Designing a minibinder against an MTTase N-terminal domain

How can a small protein bind a surface that mixes aromatic rings and glycines with long, positively charged side chains? Burying nonpolar surface is favorable, but taking water away from a charge is costly unless a partner replaces it. A helical site on the N-terminal MTTase domain of tRNA-2-methylthio-N(6)-dimethylallyladenosine synthase from Desulforamulus reducens poses this problem for a 65-residue minibinder.

Target sequence: KLYLIQSFGCQMNERDAESLAGMLEDLGYCPTSAQEEADIILLNTCCVRETAESKVFGLLGRLRKLKVAKPDLILGVCGCMSQQEDAAKRIRRSFPFVDLIFGTHNIHELPRMIHQVQE

Starting binder: MSREEIRELVERLGMRVLERLRPEDFDPFLPAFFYDYADYFEEDDFDLVARFAREIYERWVRENQ

In silico complex, binder last:
């Protein structure tokens, strides 16, 4: 099983990316740099500006086709952008193929959330 | 693509999105644009694409008030 964590928005989310990576590796995932190889992709956001939000929307739009081609792919959006209720609602409404949407306060719940998606 | 080519493509594709929007859906324009057309652009251009798309949407809103 392979994972990819894409961090963007700000440098302050590096700690969260390390925590996410550690949890995924404890679950038996190994890192990859190729989106097409991943069994889980997490977009680790820090939405300080509208520019960061636009990059997330663009990447989600491109990942839509990958999710169609690979239905078992688990796709998540996390970080401070997803902590904002309005942003999380827009993502959920516009990109219904996203499996996980969680904020910085919920980062340690990742193993439980993956288990729930796989049920 | 050049900046001007990106602008022209965003204008053409953005108008297709606007033709589908209902008045009560004004908030979701940018996500809807990327949902349909993200593959037309390079990842490095997404910020510029979003800027042009926002300009087109704001103009459209003003013209339809």
């Amino acid at each position: 099983k392979l994972y990819l964590i894409q961090s963007f928005g700000c440098q302050m989310n590096e700690r969260d990316a390390e925590s996410l990576a550690g949890m995924l590796e404890d679950l038996g995932y190994c890192p990859t740099s190729a989106q097409e190889e991943a069994d889980i992709i997490l977009l680790n956001t820090c939405c300080v500006r509208e520019t960061a939000e636009s990059k997330v929307f663009g990447l989600l739009g491109r990942l839509r086709k990958l999710k169609v081609a690979k239905p078992d792919l688990i796709l998540g959006v996390c970080g401070c952008m997803s902590q904002q209720e309005d942003a999380a609602k827009r993502i959920r409404r516009s990109f219904p193929f996203v499996d996980l949407i969680f904020g910085t306060h919920n980062i340690h719940e990742l193993p439980r959330m993956i288990h729930q998606v796989q049920e | 693509m050049s900046r001007e080519e990106i602008r022209e493509l965003v204008e053409r594709l953005g108008m297709r999105v606007l033709e589908r929007l209902r008045p009560e859906d004004f908030d979701p324009f940018l996500p809807a644009f990327f949902y349909d057309y993200a593959d037309y652009f390079e990842e490095d251009d997404f910020d510029l694409v979003a800027r042009f798309a926002r300009e087109i949407y704001e103009r459209w809103v003003r013209e339809n008030q």

All structures and binding effects here are model predictions, and experiments might show otherwise. Each variant mutates the running best, initially the starting binder. Target residues are labeled as such, and all others belong to the binder.

1. F46W+A50V enlarges two residues of helix 3, where F46 rests on target G58 and R62 and A50 grazes target S54. If these mutations were made, binding would probably be compromised. The variant cannot be placed reliably on the target. Crowding is plausible, but either mutation could be responsible.

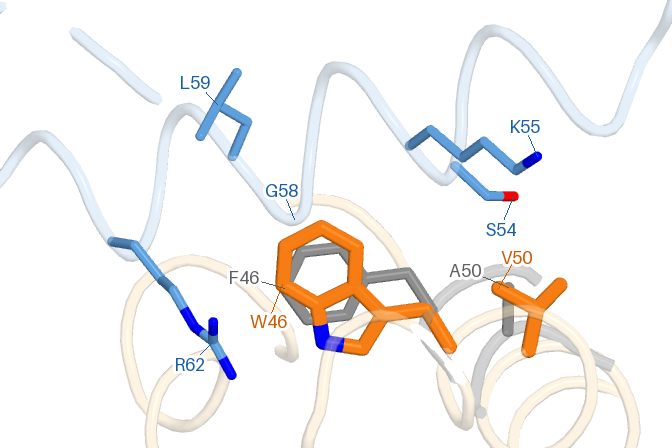
F46W+A50V near target S54, K55, G58, L59 and R62, with old side chains gray, new ones orange and target residues blue. These views use one predicted model apiece and draw its polar contacts as dashes; some don't hold up in repeat predictions, and the text doesn't count them.

2. P31M+Y35A alters helix 2. P31 touches target F57, S94 and F95, while Y35 lies against target R64, F95 and F97 and has a backbone hydrogen bond with that arginine. The predicted interaction gains strength, and this becomes the running best. M31 keeps proline's partners and adds target R90 and I91, whereas A35 retains only target F95. Flexible methionine may fill this patch better, although the two mutations are not tested separately.

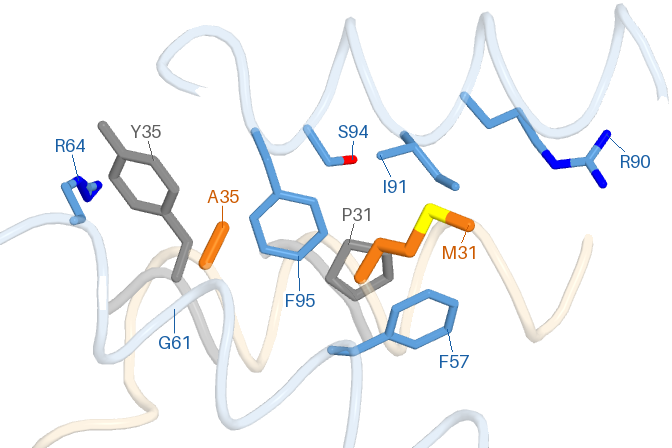
P31M+Y35A with target F57, R64, R90, I91, S94 and F95.

3. M31V+A35G+E42K shortens both newly installed residues, which share target F95, and reverses a loop charge at the edge of target R62. In the model, the combination seems to diminish affinity. No dependable bound structure emerges. Lost packing, a more flexible helix and charge repulsion are all possible causes.

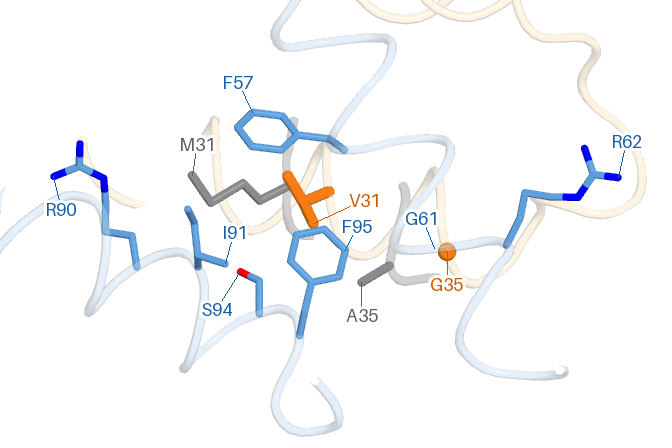
M31V+A35G laid onto the earlier design's pose, with target F57, R90, I91, S94 and F95.

4. L30F+A32G changes a leucine that leans on target F57 and an alanine that skims target S94. The variant is predicted to be affinity-lowering. Its placement is uncertain, so we can only suspect that the ring fits poorly or that glycine loosens helix 2.

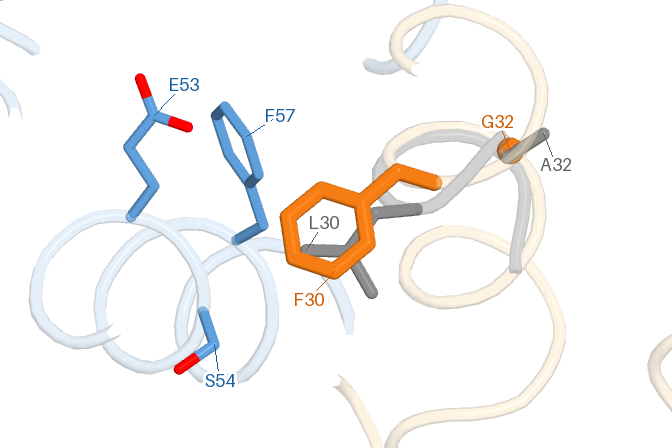
L30F+A32G with target E53, S54 and F57.

5. A35Q+D39L replaces the alanine against target F95 and the aspartate that forms salt bridges with target R62 and K65. The binder's predicted hold is much weaker. The new contacts are unresolved, but leucine cannot pair with these charges, and glutamine may be awkward beside the aromatic ring.

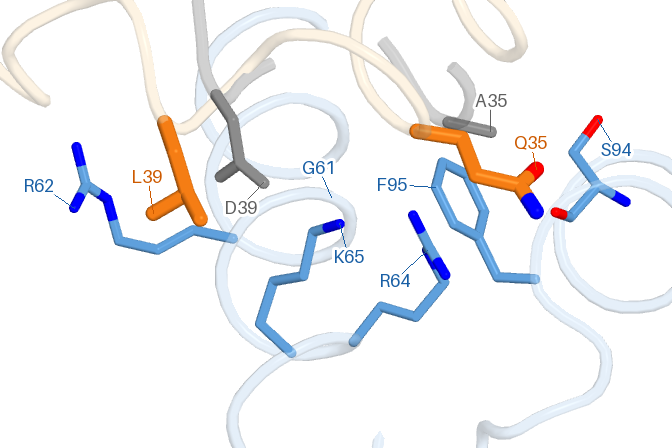
A35Q+D39L with target R62, R64, K65 and F95.

6. P28L replaces a proline early in helix 2 that scarcely reaches target R90. With this mutation, binding is expected to be greatly improved, and it is carried forward. L28 now lies against target R90, and loop residue D25 gains a salt bridge to the same arginine. Removing proline's backbone constraint may let this segment settle, which could matter more than leucine itself.

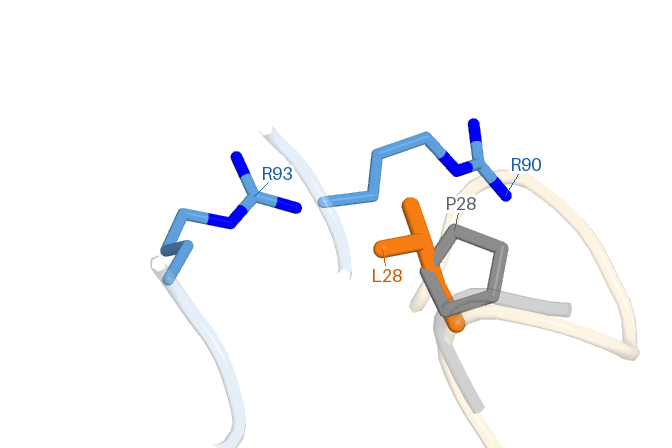
P28L with target R90 and R93.

7. F34V+A38S+F46W changes the residues surrounding target G58. F34 also covers target S54 and F57, A38 meets target G61 and R62, and F46 shares that arginine. The computed interaction loses much of its strength against the running best, with no trustworthy bound arrangement. Glycines leave a helix backbone open to close packing, and these mutations together probably spoil that fit.

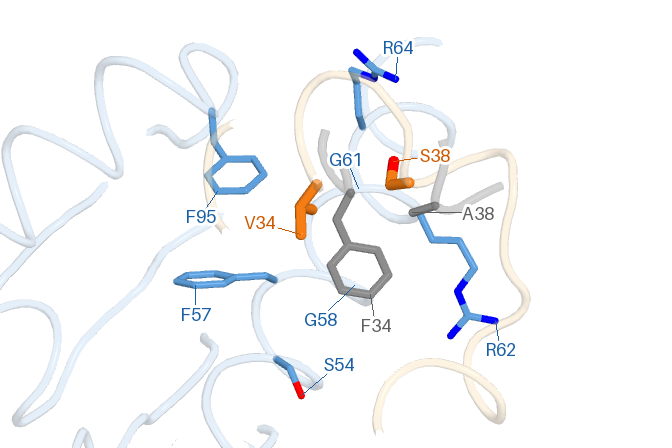
F34V+A38S with target S54, F57, G58, G61 and R62.

8. R12E+D36E reverses a charge on helix 1, which makes no lasting target contact, and lengthens an aspartate that brushes target R64. The pair seems to leave predicted affinity intact, and the running best stays. E12 and E36 are as uninvolved as their predecessors, which likely explains the tolerance.

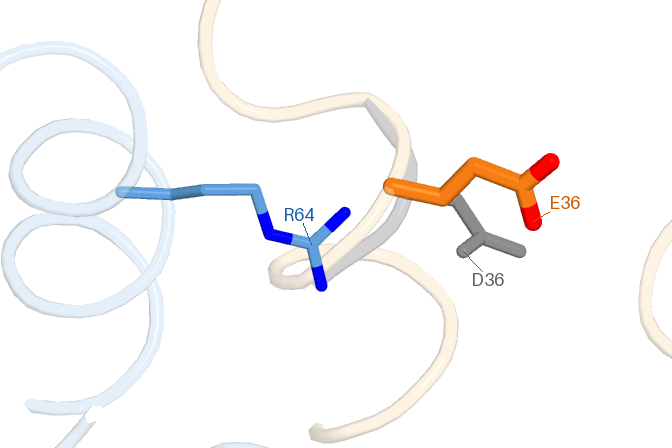
D36E with target R64.

9. D36E alone changes the acid at the fringe of target R64. The model marks it as affinity-preserving, and it is not adopted here. E36 still makes only glancing contact, and a new contact between L28 and target R93 brings no evident benefit.

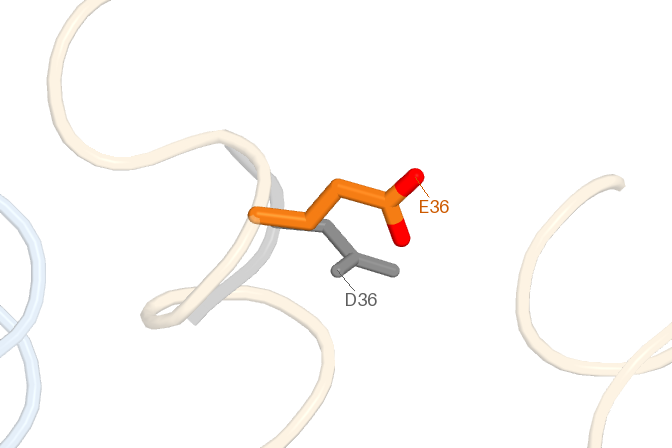
D36E, with no target residue close enough to draw.

10. R12E alone replaces the arginine that lacks a steady target partner. The modelled hold is essentially unchanged, so the running best stands. E12 finds no partner either, suggesting that charge at this position matters little.

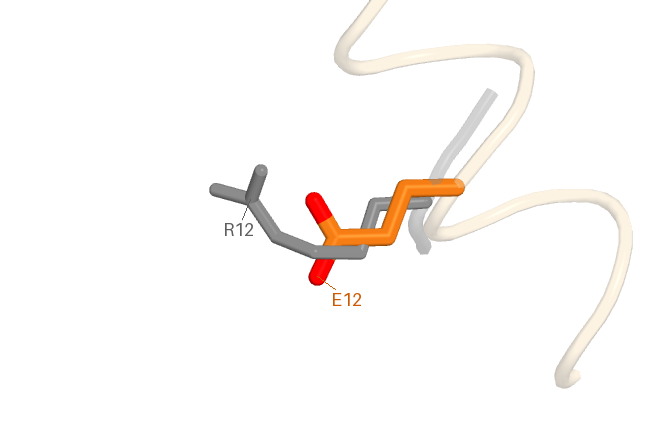
R12E, with no target residue close enough to draw.

11. D39E lengthens the acid paired with target R62 and K65. If it were made, binding would be expected to remain about the same, and D39 stays. E39 keeps its packing and salt bridge with target K65 but loses the bridge to target R62. That bridge appears dispensable in this setting.

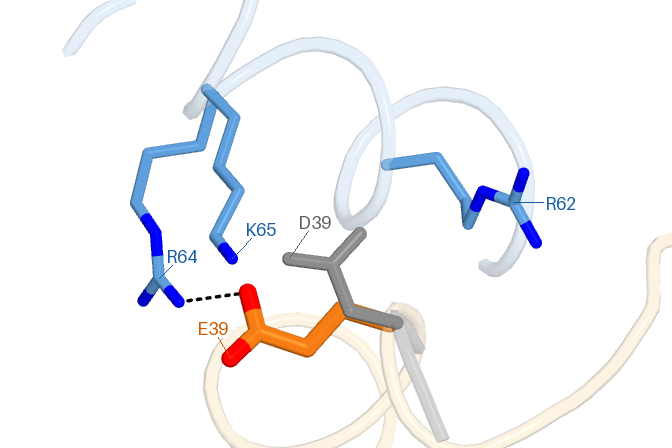
D39E with target R62, R64 and K65.

12. L28Q puts an amide in place of the leucine resting on target R90. The predicted interaction keeps roughly the strength of the running best, which retains L28. Q28 only brushes target R90 and R93. This supports the inference that the earlier gain owes more to losing proline than to leucine's packing.

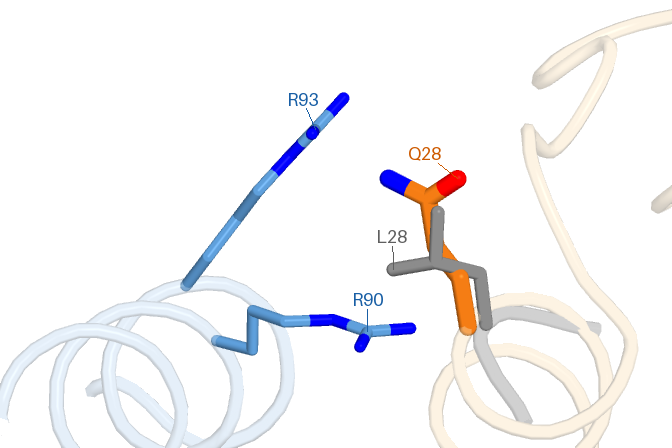
L28Q with target R90 and R93.

13. F34Y adds a hydroxyl to the ring covering target S54, F57 and G58. It seems to diminish computed affinity sharply. Y34 remains on target F57 and G58 but loses target S54. This single mutation shows how sensitive the position is, probably because the hydroxyl lacks room or is costly to bury.

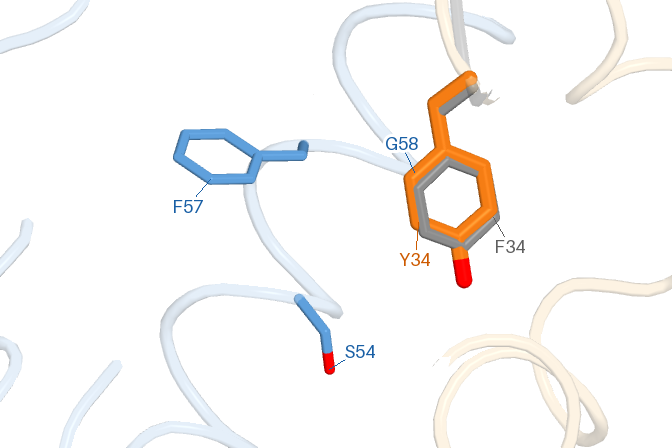
F34Y with target S54, F57 and G58.

14. D36Y+A38N+F46H changes the peripheral acid near target R64 and two nonpolar residues seated on target G58 and R62. The variant is predicted to be strongly affinity-lowering. Its binding geometry is uncertain. Polar groups may be poorly suited to the close packing over the target's glycines, though a contribution from Y36 cannot be excluded.

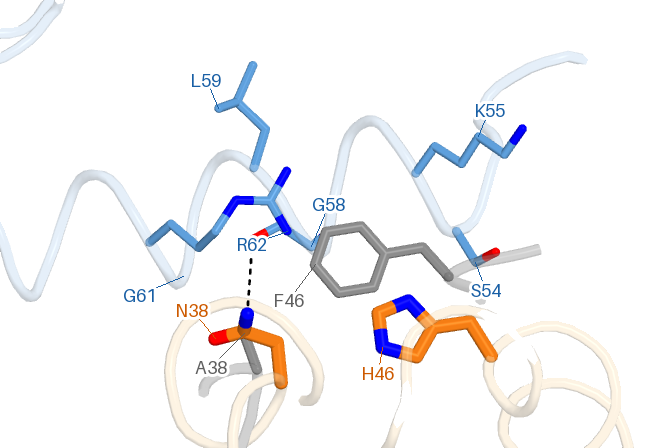
A38N+F46H with target S54, K55, G58, G61 and R62.

15. D25R+A32L+F34H alters the salt bridge to target R90, a faint contact with target S94, and the ring over target S54, F57 and G58. The modelled hold is far weaker. R25 now faces the like charge of target R90, L32 remains marginal, and A38 and D39 lose their interactions with target R62. H34 gains hydrogen bonds to target S54, and F26 and F46 also make new contacts, but these apparently cannot offset the repulsion and altered packing.

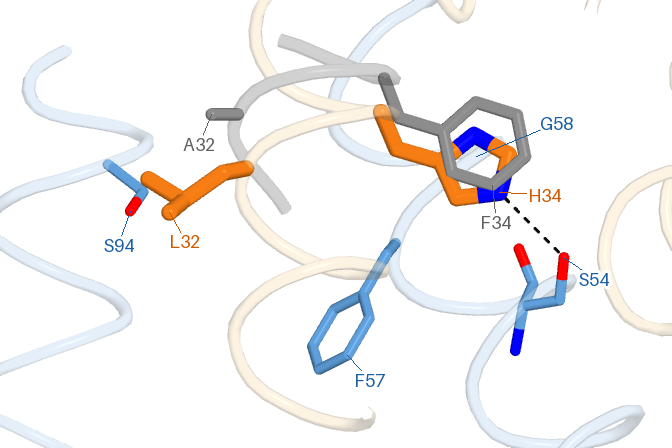
F34H+A32L with target S54, F57, G58 and S94.

16. D25A+M31Q removes the acid paired with target R90 and replaces the methionine nestled among target F57, R90, I91, S94 and F95. Binding is predicted to be severely compromised. Q31 forms a hydrogen bond with target S94 but loses target I91. D27 takes over the salt bridge to target R90, while L28 shifts to target R93. Amide burial and the rearranged charge pairing may both carry a cost.

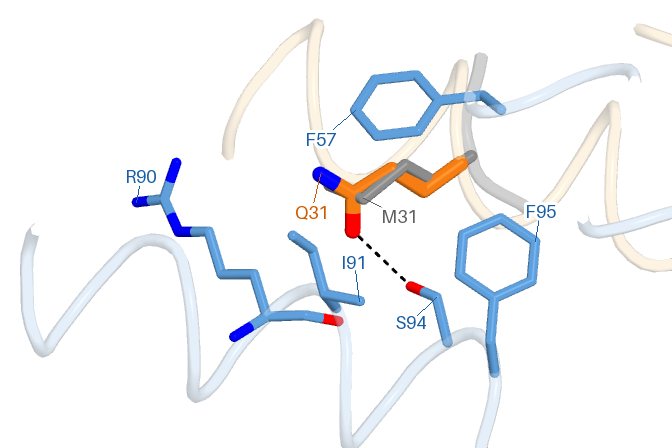
M31Q with target F57, R90, I91, S94 and F95.

17. D36E+A50G+I56V changes two residues in light contact with target R64 and S54, respectively, and a helix 3 isoleucine outside the interface. The computed interaction gains strength over the running best, and all three mutations are kept. E36 and V56 have no steady target partner, and G50 remains marginal. F46 gains packing against target K55, while D47 loses a hydrogen bond to target S54. Since D36E alone is neutral, the smaller side chains may help reseat helix 3, but the contacts do not clearly explain the gain.

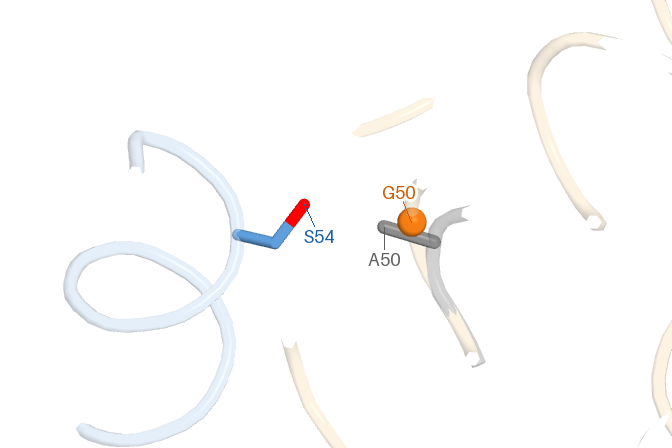
A50G with target S54.

18. D25N+F34Y+F46Y neutralizes the partner of target R90 and adds hydroxyls to both rings flanking target G58. The combination seems to diminish predicted affinity greatly. Y34 forms a hydrogen bond with target S54, and Y46 does so with target S54, G58 and R62. However, N25 lets go of target R90, and D39 loses its bridge to target R62. F34Y is damaging on its own and probably contributes here, despite the added hydrogen bonds.

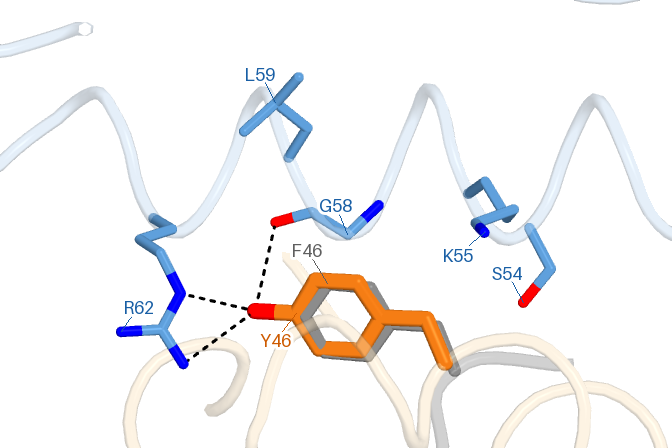
F46Y with target S54, K55, G58, L59 and R62.

The best design overall is variant 17, which carries P28L+P31M+Y35A+D36E+A50G+I56V. It is predicted to bind far better than the starting binder, with a confidently modelled interface.

Final binder: MSREEIRELVERLGMRVLERLRPEDFDLFLMAFFAEYADYFEEDDFDLVGRFAREVYERWVRENQ

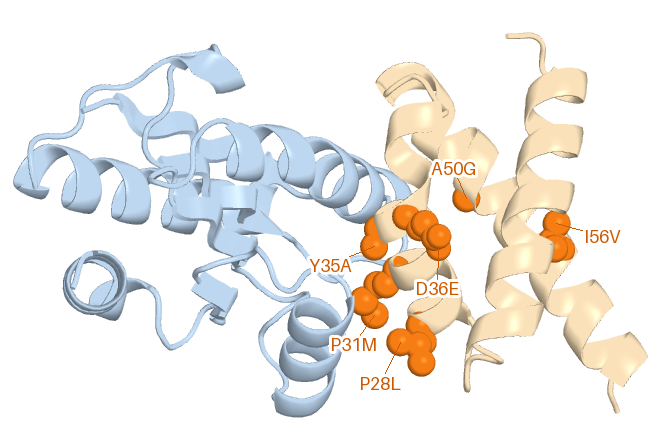
The final complex, with the target pale blue, the binder pale orange and side chains that differ from the start as orange spheres.

For this target, the predictions favor a closely fitted nonpolar center bordered by acids. Phenylalanines at 34 and 46 and a small alanine at 38 cover the helix face around target G58 and G61, with the clearest evidence at 34. L30, a long, flexible methionine at 31 and a small alanine at 35 engage the patch formed by target F57, I91 and F95. At the rim, D25 pairs with target R90, D47 with target K55, and either aspartate or glutamate at 39 with target K65. Position 28 accepts leucine or glutamine, and the best design keeps position 50 small.

The predictions argue against proline at 28 and tyrosine at 34. Less directly, through combined mutations, they also discourage removing rim acids and placing polar or oversized side chains in the center, even where a polar group gains a hydrogen bond.